# Designing a minibinder for flagellar protein FliT

The target is the flagellar protein FliT from Piscirickettsiaceae.

Target sequence: MSNKAVKTYMSSIAKDQLILLSHSKNMLLLAQQHKFAELEVLQKQWQPLLEKMLNRYGEQLNIVRAVLLEDAQQMERVLLASQAELGQHFLQSVKANKSVRKYVEP

Starting binder: MKEEGEGTEEEEEILKEILKEIKKMLKQLVQLLIPHINVLKIKIILTKGEGEEEEKVMKKLEKVEKILEEVIEMIKKL

This is the structural model for those sequences.
């Protein structure tokens, strides 16, 4: 009974860990490919799954948490770079706009 | 047709194109912020310290995300 219960539990956590890691990698790849709409869809599916798994397994996921966190940090770096690029293009468009200059003239 | 009417229509078309480009860029900026908010929420969940401060930040992020979604819908209706 004890060994059977442990084997079943370990099989479940290994499967759930693989699901979390696979989704995390897919999200990072989507971010790197600038597919932000698809990234958002996958993020919305993944967050409740992650919360459920952390509730179920607690500290048993600590090793996987480190890998998932590194993926999230890398995603944030990609998103910040994309935001900076788009923000610069926006500012350039506003500055170059002769109609905007007409309205701001003292 | 008078030249004055034609010039006014040309100015309106230029203004419409400018507003269209600004709207497009604003939508792109707001759409990019939502995945970033989701990353921040995930980082909080993954680094979970206990305490009210993390939960307060999470609630603020949820509110910001909802506001951004509403802004996107308003931009689409323009």
């Amino acid at each position: 009974m004890s060994n059977k219960a442990v084997k079943t539990y370990m099989s479940s956590i290994a499967k759930d860990q693989l699901i979390l890691l696979s989704h995390s990698k897919n999200m990072l790849l989507l971010a790197q490919q600038h597919k932000f709409a698809e990234l958002e869809v996958l993020q919305k599916q993944w967050q409740p799954l992650l919360e459920k798994m952390l509730n179920r397994y607690g500290e048993q996921l600590n090793i996987v948490r480190a890998v998932l966190l590194e993926d999230a940090q890398q995603m944030e770096r990609v998103l910040l770079a994309s935001q900076a690029e788009l923000g610069q293009h926006f500012l350039q468009s506003v500055k170059a706009n002769k109609s905007v200059r007409k309205y701001v003239e003292p | 047709m008078k030249e004055e009417g034609e010039g006014t229509e040309e100015e309106e078309e230029i203004l419409k194109e400018i507003l269209k480009e600004i709207k497009k860029m604003l939508k792109q900026l707001v759409q990019l912020l939502i995945p970033h908010i989701n990353v921040l929420k995930i980082k909080i969940i993954l680094t979970k310290g206990e305490g009210e401060e993390e939960e307060k930040v999470m609630k603020k992020l949820e509110k910001v995300e909802k506001i951004l979604e509403e802004v996107i819908e308003m931009i689409k209706k323009l």

Every structure here is a computer prediction, and every outcome is calculated from the modelled interface rather than measured.

## Helix 1 and the loops

Q: What happens when I18F and I42A are made together in helix 1 of the starting binder?

A: The modelled interaction is about as strong as before, so the starting design remains the running best. Binder position 18 trades target N97 for V94 and V100. At 42, alanine largely gives up isoleucine's packing against target W46, Q47 and L50. A gain may offset a loss, or neither replacement may matter much.

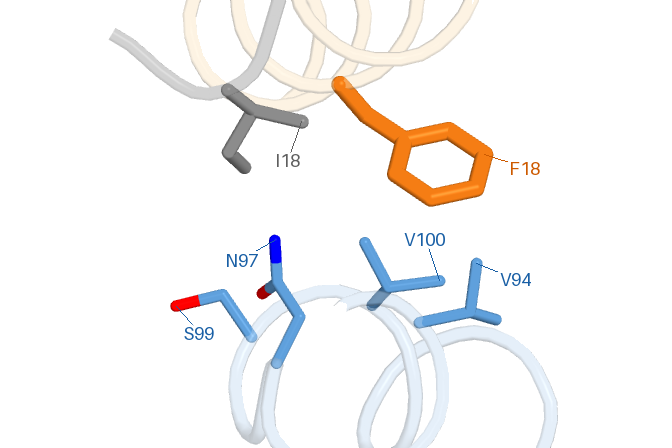
I18F near target V94, N97 and V100, with the old side chain in gray, the new one in orange and target residues in blue. Throughout, dashed lines are the polar contacts of just the one model drawn; the text goes by what most predictions agree on, which may be fewer bonds.

Q: How does a mutant with M25V and V39I, both in helix 1, compare?

A: The predicted effect is neutral, and neither replacement is kept. The shorter V25 still meets target F90 but no longer reaches H89 or S93. The larger I39 adds target M75 and L79 to valine's partners, A72 and E76. These shifts in packing may cancel.

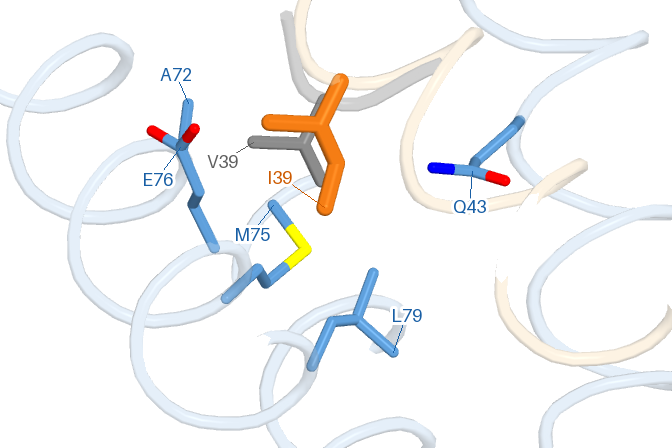
V39I among target A72, M75, E76 and L79.

Q: What does K2P do in the loop at the binder's N-terminus?

A: The mutant ties with the running best in silico and is set aside. Neither lysine nor proline has a lasting contact with the target, which probably explains the tie, although some new packing appears along helix 1.

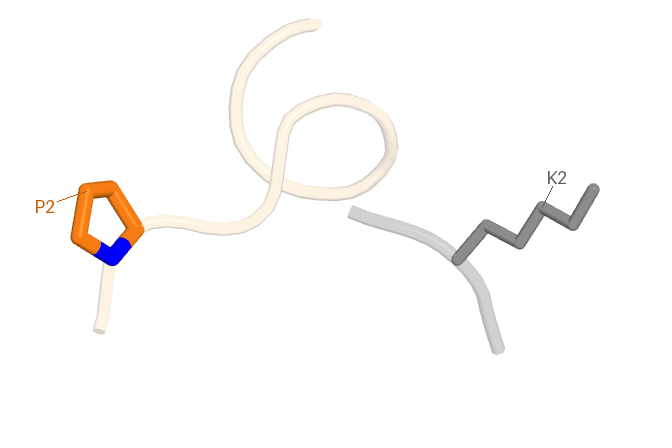
K2P, with the old binder laid onto the new pose and no target residue near enough to draw.

Q: And K48R, in the loop after helix 1?

A: Predicted binding hardly moves, so K48 stays. Lysine only grazes target R65, whereas arginine lies against it and hydrogen-bonds to target N62. Bringing like charges together may cost what the new bond provides.

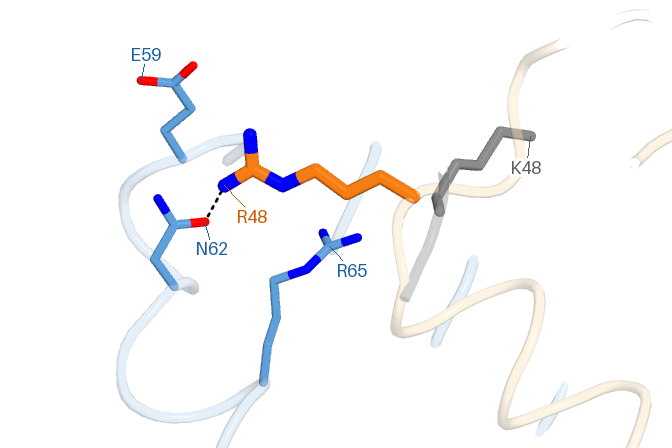
K48R beside target E59, N62 and R65.

## Along the face of helix 1

Q: What follows from pairing I14N with I45A?

A: The complex is predicted to be about equally stable, and both replacements are dropped. Binder position 14 makes no consistent target contact either way. I45 rests on target Q47, L50 and E51, while alanine only skims the surface, suggesting that this packing is dispensable.

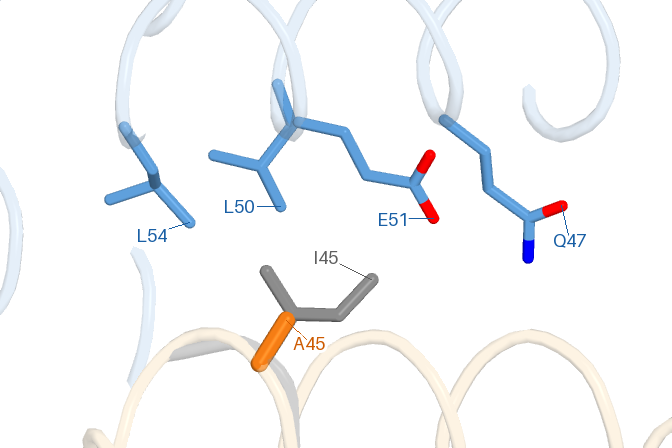
I45A facing target Q47, L50, E51 and L54.

Q: How do M25L and L32S fare together?

A: The modelled interaction gets stronger, and this mutant becomes the running best. L25 keeps methionine's contacts with target H89 and F90 but not S93. L32 lies against target F36, S82 and Q83; serine retains F36 and hydrogen-bonds to Q83 through both side chain and backbone. Binder I22, L26 and L29 also pick up target V94, F90 and Q83, respectively. A small polar residue plausibly suits the Q83 amide, but the gain cannot be assigned to either replacement alone.

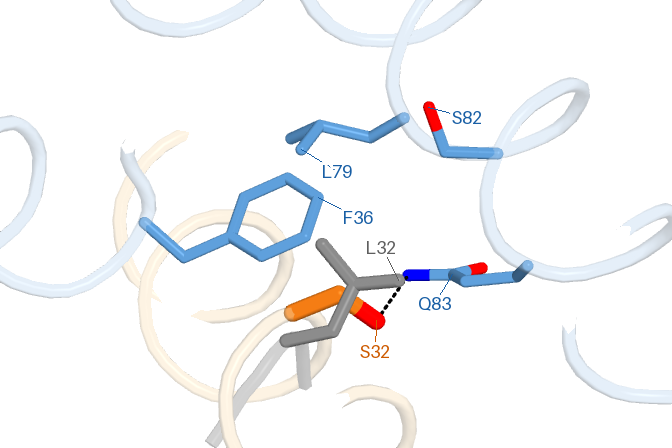
L32S surrounded by target F36, L79, S82 and Q83.

Q: With L25 and S32 in place, what does I18M do?

A: It makes no clear difference in silico and is not carried forward. Methionine touches target A96 and N97, as isoleucine now does, and extends to V100. Elsewhere, binder S32 loses its backbone hydrogen bond to target Q83, perhaps offsetting the extra reach.

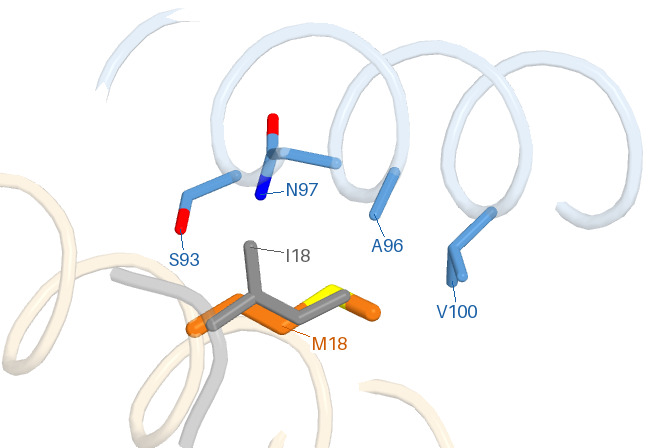
I18M near target S93, A96, N97 and V100.

Q: What is the effect of introducing lysines through I34K and H36K?

A: The pair is predicted to destabilize the complex, so the running best stands. K34 keeps isoleucine's contact with target E40 and adds a salt bridge to it. K36 still hydrogen-bonds to target Q83, but loses histidine's bond to E76 and its packing against E76, L79 and L80. Other links disappear too, including the salt bridge from binder E69 to target K44. A flexible lysine may be a poor substitute for the histidine ring, though neither replacement is tested separately.

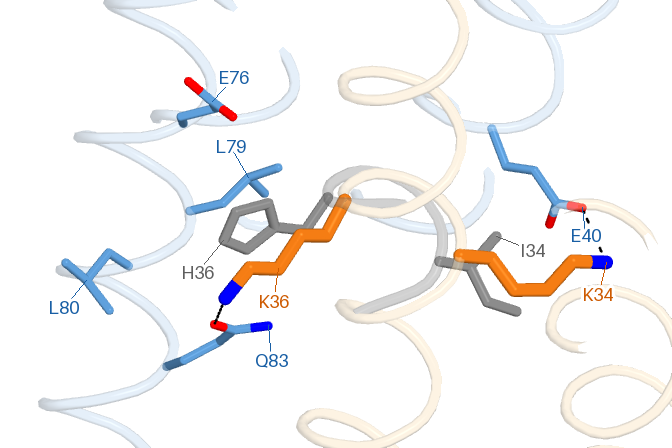
H36K and I34K with target E40, E76, L79, L80 and Q83.

Q: How does the binder respond to P35A, within helix 1?

A: This mutant outperforms the running best in silico and takes its place. Alanine preserves proline's packing with target L39 and L79 and the backbone hydrogen bond to Q43. It lets go of target F36, which binder Q31 now meets. Hydrogen bonds from binder N38 to target Q43 and from the binder's I45 backbone to target R65 are lost, so contacts alone do not explain the gain. Alanine may simply fit the helix better, since proline lacks the backbone NH used in helical hydrogen bonding.

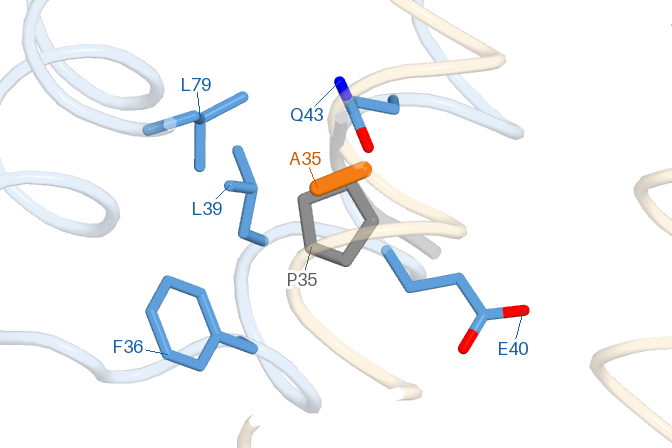
P35A among target F36, L39, Q43 and L79.

Q: What comes of placing an aromatic ring farther along the helix with I42F?

A: The modelled interaction holds steady, and I42 is retained. Phenylalanine keeps target W46 and Q47, loses L50, and gains M27 and Q43. Alanine here is also neutral when paired with I18F, so the site appears tolerant of size.

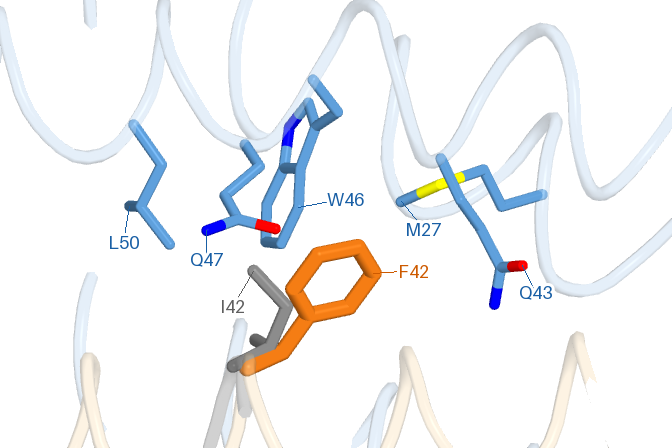
I42F against target M27, Q43, W46, Q47 and L50.

## Helix 2 and other sites on helix 1

Q: What does M58V do in helix 2?

A: Little changes in the prediction, so methionine stays. M58 only brushes target Q47, and valine has no persistent target contact. There is probably little to lose here.

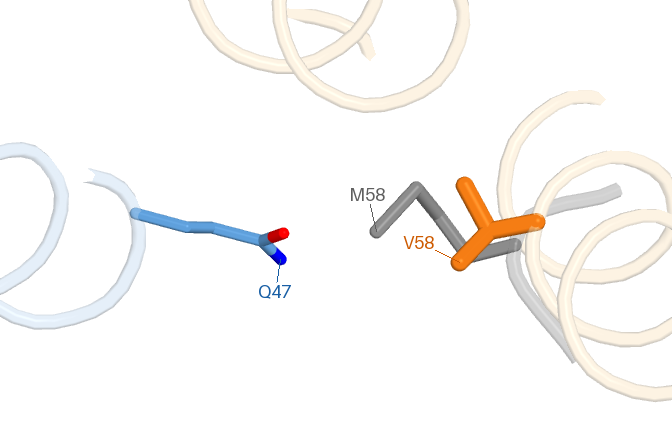
M58V near target Q47.

Q: How does removing a charge from helix 2 with E69S turn out?

A: The predicted effect is negligible, and the replacement is not adopted. Binder E69 forms a salt bridge with target K44 but also sits near the negatively charged target E40. Serine engages neither, so attraction and repulsion may vanish together.

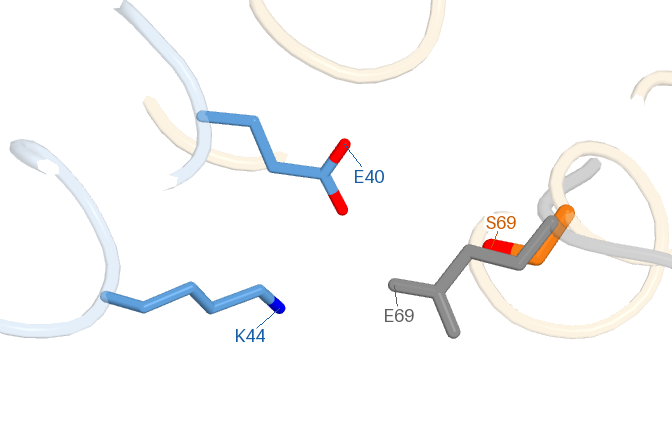
E69S opposite target E40 and K44.

Q: What about adding a charge to helix 1 with Q31E?

A: The mutant performs on a par with the running best in silico, and Q31 remains. Glutamine leans on target F36, whereas glutamate makes only glancing contact with F36 and A37. A new salt bridge from binder E65 to target K44 may compensate.

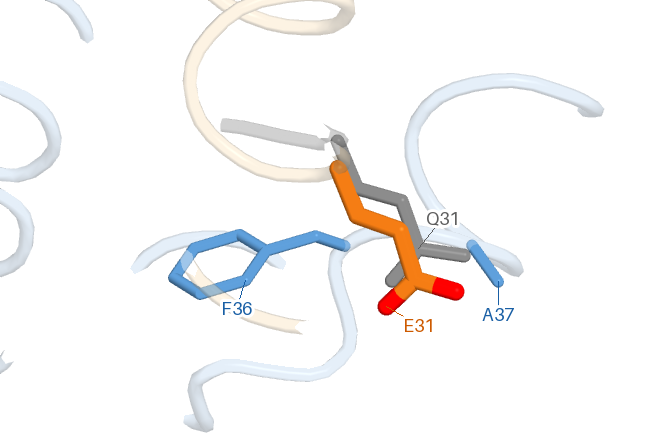
Q31E beside target F36 and A37.

Q: How does L40I in helix 1 affect the complex?

A: Predicted stability is much the same, and leucine is kept. Both isomers scarcely reach target E76, suggesting a peripheral position. Binder S32 loses its hydrogen bond to target Q83 without an evident penalty.

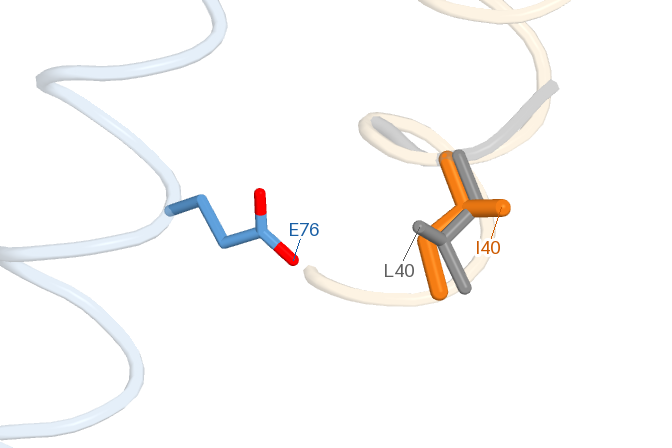
L40I next to target E76.

Q: What results from the opposite swap, I22L, earlier in that helix?

A: The modelled interaction gets neither stronger nor weaker, so I22 stays. Both side chains nestle against target F90, S93 and V94, a largely nonpolar patch that seems to accept either shape.

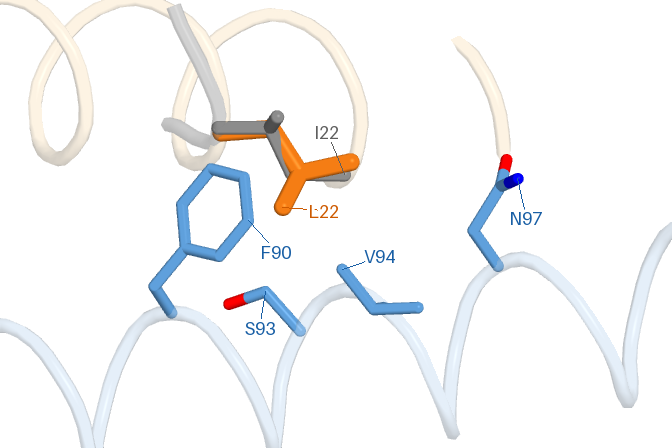
I22L with target F90, S93, V94 and N97.

Q: How does E69T in helix 2 compare with the running best?

A: The two are about level in silico, and glutamate is retained. Like serine, threonine gives up both the salt bridge to target K44 and the closeness to E40, again consistent with opposing charge effects that roughly balance.

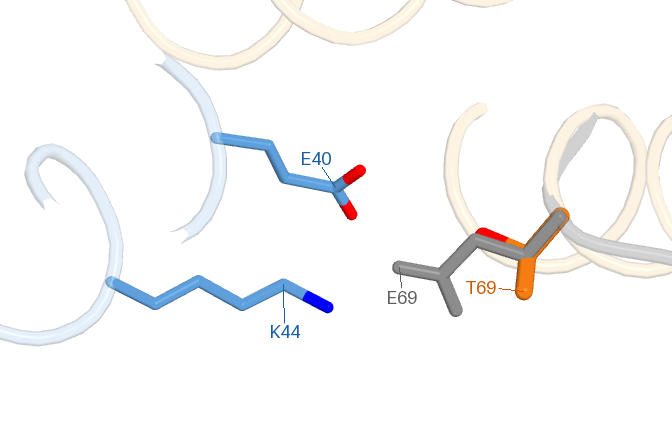
E69T opposite target E40 and K44.

## The whole interface

The overall best design carries M25L, L32S and P35A. It outperforms the starting binder by a large margin in silico, and its interface is predicted with confidence.

Final binder: MKEEGEGTEEEEEILKEILKEIKKLLKQLVQSLIAHINVLKIKIILTKGEGEEEEKVMKKLEKVEKILEEVIEMIKKL

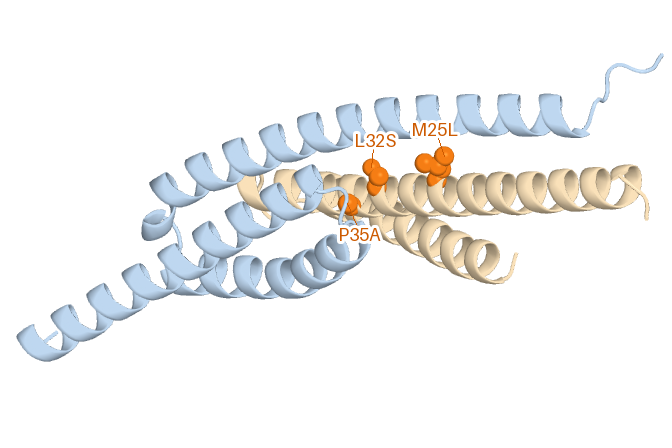
The final complex, with the target in pale blue, the binder in pale orange and the side chains changed by M25L, L32S and P35A as orange spheres.

The predictions favor a binder that presents a long, mostly nonpolar face of helix 1. Binder I22, L25 and L29 cover the target stretch around L86, F90 and V94, while binder V39, I42 and L46 cover target A72, M75, W46, L50 and L69. Medium aliphatic side chains serve here, and the bulkier ones tried bring no clear predicted benefit.

Between these patches, the favored arrangement is a small polar S32 beside target Q83 (tested only together with L25), alanine rather than proline at 35 against target L39 and L79, and H36 bridging target E76 and Q83. Binder K43 adds a salt bridge to E76. The replacements tried in the loops and helix 2 matter little. What the predictions advise against is the lysine pair at binder positions 34 and 36, even though acidic target residues lie beside both.